# Mutating a nanobody against a tetrahaem cytochrome domain

The target is a tetrahaem cytochrome domain-containing protein from Gammaproteobacteria.

Target sequence: MKTILTAMLSLLLTVTASWVYADAEPDWKSLATEYTLKPHHQKLKFDCVMCHQGNDPEAFEPLETESCLSCHGSAKIVADRLQFMDPNHTNPHNSFHDGLSLDCYECHAEHEPSTNLCADCHTTTSWMGKVP

Starting nanobody, numbered sequentially rather than by an antibody scheme: QVQLQESGGGLVQAGGSLRVSCAASGRGVEKYIMAWFRQAPGKEREFLAAMNSDGSTKYGDSVRGRFTISRDYAKNSVDLQLDGLRPEDTAVYYCAAVWGKRLSVRPENYRYWGQGTQVTVSS

This is the structural model for those sequences.
Amino acid sequence: MKTILTAMLSLLLTVTASWVYADAEPDWKSLATEYTLKPHHQKLKFDCVMCHQGNDPEAFEPLETESCLSCHGSAKIVADRLQFMDPNHTNPHNSFHDGLSLDCYECHAEHEPSTNLCADCHTTTSWMGKVP
Amino acid sequence: QVQLQESGGGLVQAGGSLRVSCAASGRGVEKYIMAWFRQAPGKEREFLAAMNSDGSTKYGDSVRGRFTISRDYAKNSVDLQLDGLRPEDTAVYYCAAVWGKRLSVRPENYRYWGQGTQVTVSS
Repeated sequence: MKTILTAMLSLLLTVTASWVYADAEPDWKSLATEYTLKPHHQKLKFDCVMCHQGNDPEAFEPLETESCLSCHGSAKIVADRLQFMDPNHTNPHNSFHDGLSLDCYECHAEHEPSTNLCADCHTTTSWMGKVP
Repeated sequence: QVQLQESGGGLVQAGGSLRVSCAASGRGVEKYIMAWFRQAPGKEREFLAAMNSDGSTKYGDSVRGRFTISRDYAKNSVDLQLDGLRPEDTAVYYCAAVWGKRLSVRPENYRYWGQGTQVTVSS
């Protein structure tokens, strides 16, 4: 009888602890500190779910271009912001290689430094700043 | 969020073969570009091979025809088969990953890195 009661009590404590942990609200404040935004998005005070689907940060996946365009409009709208570069064929959002079809995440990152895809083949310092 | 762990390095005779493996974990990691680099002492990190999630591949010039990248989606691993090994292939071999669609030869375009596995080829 003592052995069965001890085993049952241990099982109840294990289940209870698991349930309490599973029901905990994500620590959004700590996550926001760990996953900082670029300055121009930071000042808009976005919640994580403004970009990510769902409300479980453990289930978040890398963003697709469609997530960016939900606010930025279209690839053409983004390219037109730099249309002054088109005569020189240096508009990264309307390039000779990809036109309007280059995905945002090929260069832009929100929580880490962005990368310059063009620099794989070009010396870009004369016509391109840092990718925000 | 992505974690990479290399294994399978060791000592091998010139002309021999070795298989290095990269265990990958993390949400959506099967959609990531996976690549292999190496670094010999005092040298820059060198691109060896990369594979996109659609199975397309790119190889570095020094290893084309000798090294083969492959992906095991059931095990979440990316392997590099090293054939025809030479003493100049001696290096630490690194697995790398990034979200994207274009296979890059530049280490700075890869966000996540493993710890590396030593491959030593004796003459």

All structures and changes in binding described here come from prediction, not from measurement.

## Round 1

The starting nanobody is the first reference, and its CDR3 loop receives K to R at position 101 and R to N at position 102. K101 forms a salt bridge with target D103, hydrogen bonds to Y105 and lies against it. R102 pairs with target D98 and rests on E106 and L117. Both use their backbones to hydrogen bond to target E106.

The variant scores below the reference and is dropped. Its position on the target is too uncertain to assign contacts. Asparagine is short and neutral, so losing the pairing with D98 is a plausible cost.

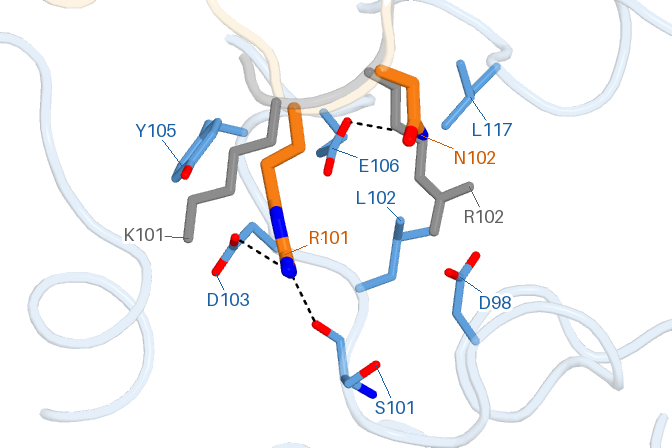
K to R at position 101 and R to N at position 102, with old side chains gray, new ones orange and target residues, including D98, D103 and Y105, blue. Throughout, dashed lines are the polar contacts of just the one model drawn; the discussion ignores those that don't recur across predictions.

## Round 2

The mutations are R to V at position 27, in CDR1, and R to K at position 111, in CDR3. R27 makes a salt bridge with target E58, while R111 leans on target E112.

This pair scores far below the reference, with no reliable binding geometry. Valine cannot pair with a carboxylate, which may matter, but its effect cannot be separated from that of the lysine.

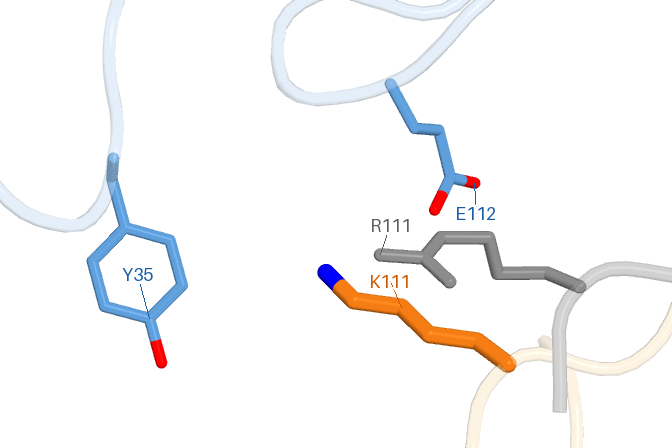
R to K at position 111, with target Y35 and E112.

## Round 3

K to R at position 101 now comes with R to P at position 102. The original residues pair with target D103 and D98, respectively, and bond to E106 through their backbones.

The result falls far below the reference, and no dependable pose emerges. Proline lacks both a charge and a backbone NH, and it restricts the loop's shape. Since R101 is shared with round 1, proline appears more disruptive than asparagine at position 102.

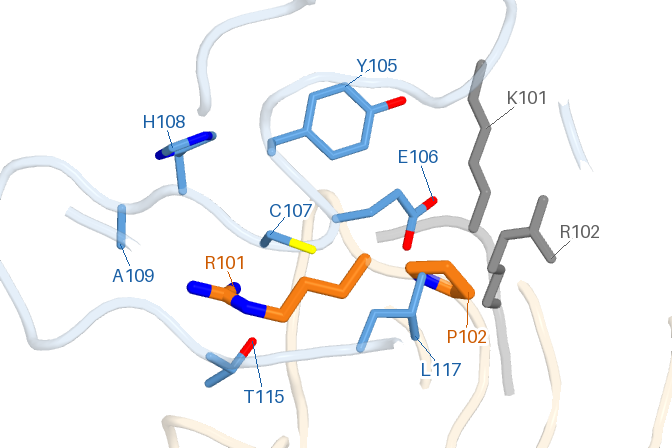
K to R at position 101 and R to P at position 102, overlaid on the reference pose near target Y105, E106 and L117.

## Round 4

CDR1 takes R to Y at position 27 and Y to K at position 32. In the reference, R27 pairs with target E58 and Y32 sits against target P62.

Together they score far below the reference. The new contacts are uncertain, but the mutations remove a positive charge beside an acid and an aromatic ring beside a proline. Either loss could hurt, even though the loop's net charge is preserved.

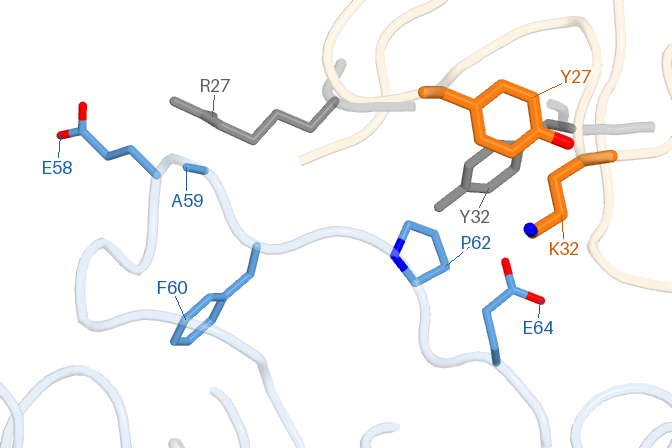
R to Y at position 27 and Y to K at position 32, with target E58, F60 and P62.

## Round 5

R to K at position 27 is combined with R to L at position 111, replacing the arginines that meet target E58 and E112.

The variant scores below the reference and cannot be placed with confidence. Lysine keeps the charge but lacks arginine's reach and broad hydrogen-bonding tip, while leucine puts a nonpolar group near an acid. Either could contribute.

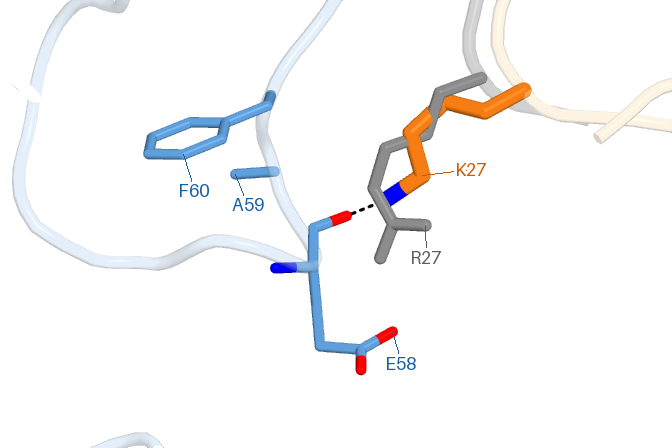
R to K at position 27, with target E58, A59 and F60.

## Round 6

CDR3 receives W to M at position 99 and R to Q at position 106. W99 lies against target P62, E64 and Y105 and hydrogen bonds to the L63 backbone. R106 rests on target A119 and D120, bonding to the backbone of the first and forming a salt bridge with the second.

This combination ranks below the reference, and its pose is unresolved. Methionine lacks tryptophan's flat ring and NH donor, and glutamine has no charge, so both sites may lose useful chemistry.

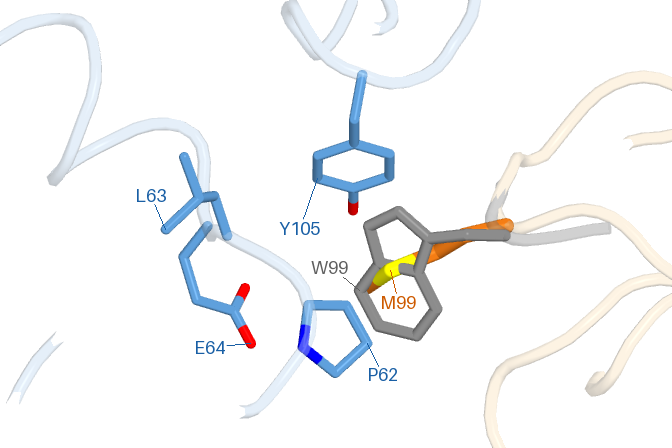
W to M at position 99, with target P62, L63, E64 and Y105.

## Round 7

This round joins R to K at position 27, Y to D at position 32 and K to L at position 101. On the target, R27 meets E58, Y32 meets P62, and K101 engages D103, Y105 and E106.

The triple mutant scores far below the reference, without a trustworthy pose. Adding an acid and removing a lysine's charge probably makes the binder a poorer match for this acidic surface.

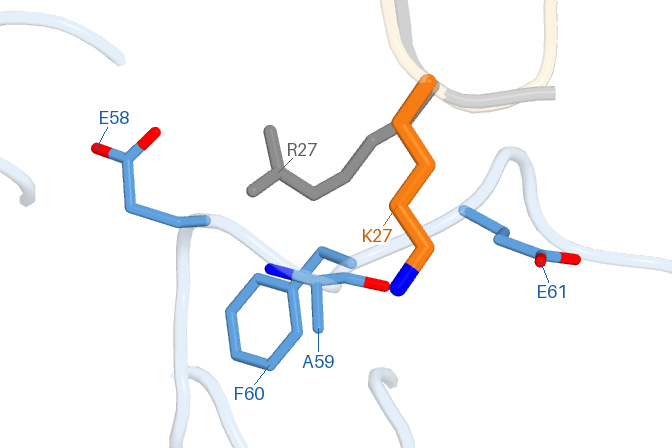
R to K at position 27, overlaid on the reference pose near target E58, F60 and E61.

## Round 8

R to Q at position 27 accompanies S to P at position 104, in CDR3. R27 pairs with target E58, and S104 hydrogen bonds to target D120.

The variant comes in below the reference, which remains the starting nanobody. Its contacts cannot be read reliably, though glutamine cannot form a salt bridge and proline cannot donate a hydrogen bond.

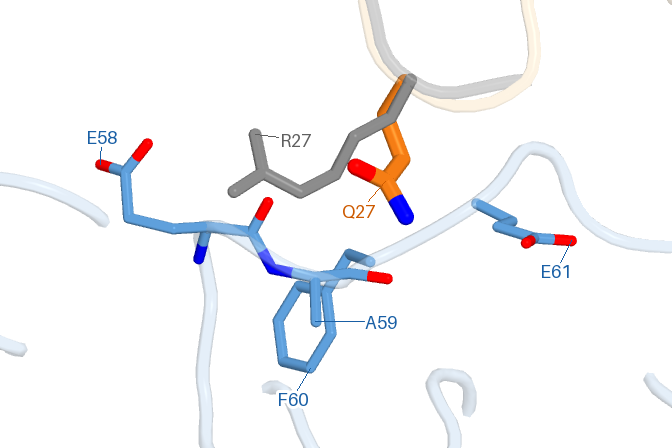
R to Q at position 27, overlaid on the reference pose near target E58, F60 and E61.

## Round 9

CDR3 takes G to R at position 100, V to N at position 105 and R to N at position 111. G100 only grazes target Y105 and E106, V105 has no lasting contact, and R111 leans on target E112.

The variant scores far above the reference and replaces it, carrying all three mutations forward. R100 forms a salt bridge with target E106, hydrogen bonds to its backbone and lies against E106 and L117. N105 brushes target D120, and N111 keeps the contact with E112. Elsewhere, binder N109 gains contact with target T115 and a hydrogen bond to the N116 backbone, while binder R106 loses its bond to the A119 backbone.

Placing a long, positive side chain beside an acid, where glycine offers none, is a likely contribution to the predicted gain. No variant tests it alone, however.

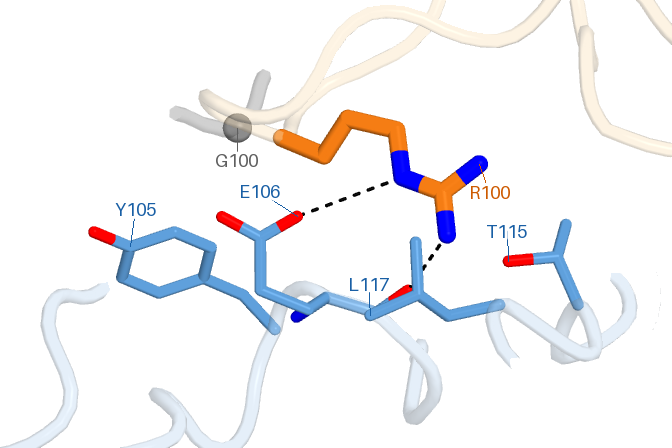
G to R at position 100, with target Y105, E106, T115 and L117.

## Round 10

The next mutations are Y to W at position 32 and L to V at position 103, in CDR3. Y32 sits against target P62, while L103 only skims target D120.

Scoring above the reference, this design becomes the new one. W32 lightly touches target P62 and E112, and V103 stays at the fringe of D120. These faint contacts do not explain the improvement.

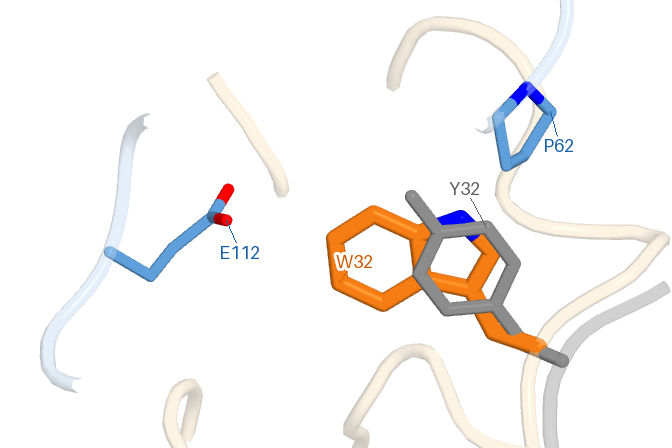
Y to W at position 32, with target P62 and E112.

## Round 11

In CDR3, R to I at position 106 is paired with N to Q at position 109. R106 rests on target A119 and D120. N109 touches target T115 and hydrogen bonds to D120 and the N116 backbone.

The pair scores below the reference and is set aside. I106 contacts only D120, and Q109 keeps the hydrogen bonds but leaves T115. Binder R100 gains a salt bridge with target D120, so the looser fit at A119 and T115 may outweigh an added charge pair.

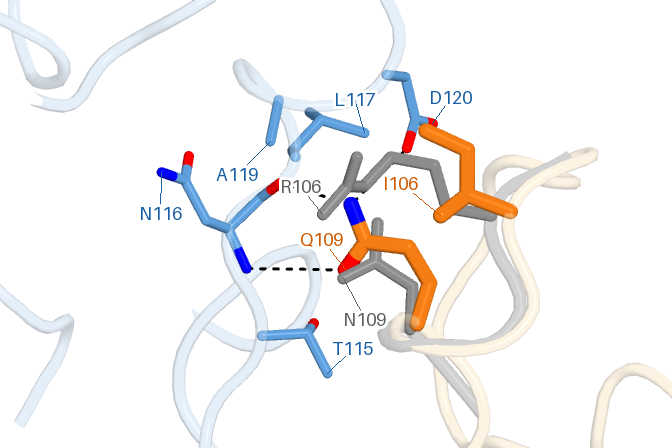
R to I at position 106 and N to Q at position 109, with target T115, N116, A119 and D120.

## Round 12

The binder receives W to K at position 32 and N to Y at position 105. Both old residues make only glancing contacts, W32 with target P62 and E112, and N105 with target D120.

The outcome is below the reference. K32 has no persistent partner, and the new tyrosine merely brushes D120. Binder K31 settles against target P62, but binder N109 loses its hydrogen bond to D120, suggesting that part of the cost arises away from the mutated sites.

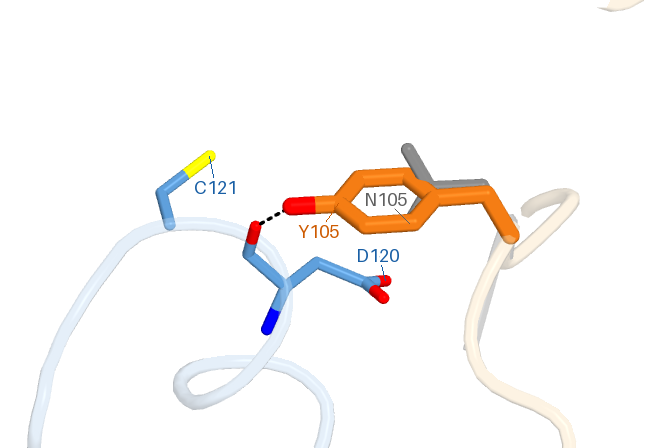
N to Y at position 105, with target D120 and C121.

## Round 13

K to E at position 31, in CDR1, comes with R to S at position 106. K31 forms a salt bridge with target E61, and R106 covers target A119 and D120.

This variant scores below the reference. E31 makes no stable contact, as might be expected for an acid placed near another acid. S106 hydrogen bonds to D120 but gives up arginine's packing. Both the charge reversal and the smaller side chain may contribute.

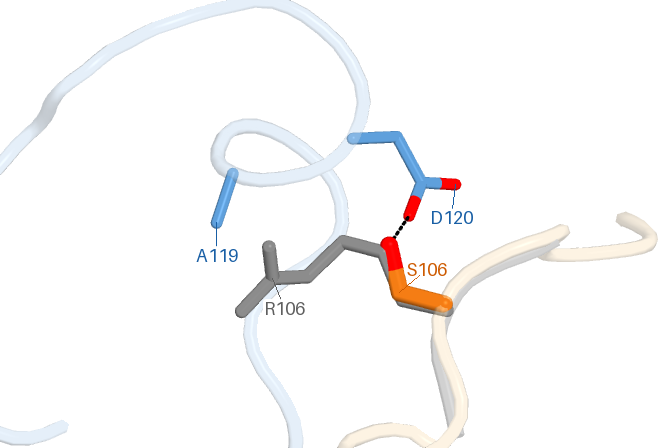
R to S at position 106, with target A119 and D120.

## Round 14

CDR3 takes S to G at position 104 and Y to F at position 112. S104 hydrogen bonds to target D120, and binder Y112 both hydrogen bonds to and rests on target E112.

These mutations put the design far below the reference. G104 scarcely reaches D120, and F112 keeps its packing without the hydrogen bond. Other binder contacts shift: Q1 loses its bond to the target E34 backbone, R27 its bond to Y35, and N109 its contact with T115. In exchange, R27 lies against target E58, and R106 gains a salt bridge with D120 and a bond to the N116 backbone. The two deleted hydroxyls may help seat the whole binder, and glycine may also loosen the loop.

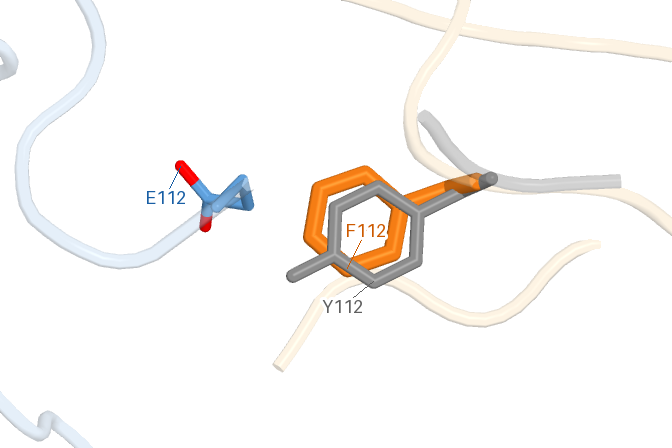
Y to F at position 112, with target E112.

## Round 15

CDR1 receives E to K at position 30 and I to L at position 33. Neither original residue is in sustained contact with the target.

The variant scores above the reference, and both mutations are kept. Neither new residue holds a contact, although neighbouring binder K31 now rests on target P62. A more positive loop may suit the acidic target, or its shape may shift, but direct contacts do not settle the cause.

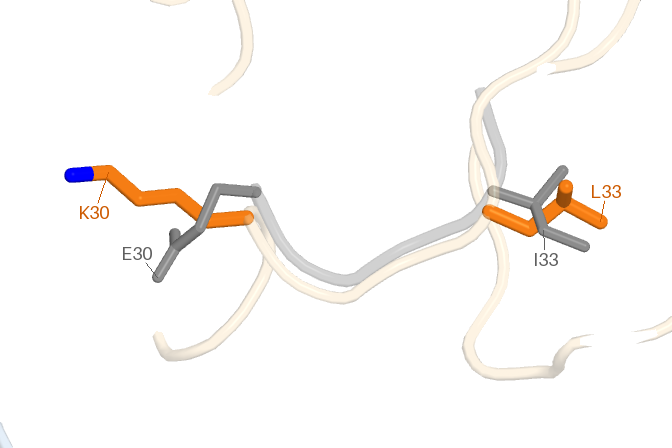
E to K at position 30 and I to L at position 33, with no target residue near enough to draw.

## The final design

The best design is that of round 15, which combines the mutations of rounds 9, 10 and 15. It scores far above the starting nanobody, and its interface is predicted with confidence.

Final sequence: QVQLQESGGGLVQAGGSLRVSCAASGRGVKKWLMAWFRQAPGKEREFLAAMNSDGSTKYGDSVRGRFTISRDYAKNSVDLQLDGLRPEDTAVYYCAAVWRKRVSNRPENYNYWGQGTQVTVSS

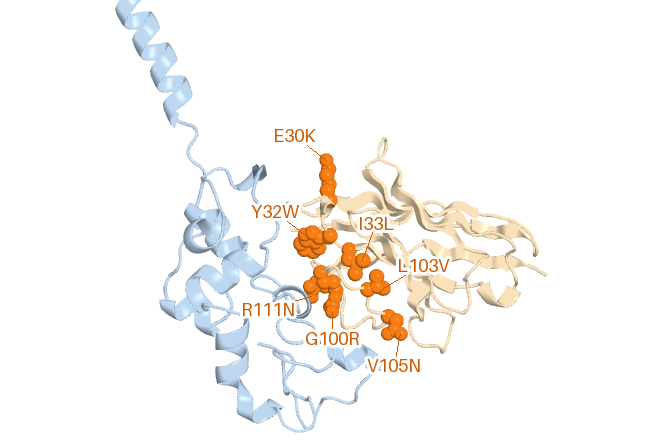
The final complex, with the target pale blue, the binder pale orange and side chains that differ from the start as orange spheres.

## What this target wants from a binder

The predictions favor positive side chains placed against the target's acids. Binder R27, K31, R100, K101 and R102 pair with target E58, E61, E106, E64 and D98, respectively. Among them, binder W99 supplies a broad ring against target P62 and Y105, and a hydrogen bond to the L63 backbone.

Along target residues 112 to 120, the favored chemistry is mostly neutral and polar. The binder offers hydroxyls at S104 and Y112 for D120 and E112, and compact amides at N109 and N111, with a long R106 lying over A119 and D120. Position 32 fares best in designs that keep it aromatic.

Because the mutations come in groups, these preferences remain inferences. Within that limit, the predictions argue against acids at binder positions 31 and 32, proline at 102 or 104, replacing R27, and removing the hydroxyls at 104 and 112.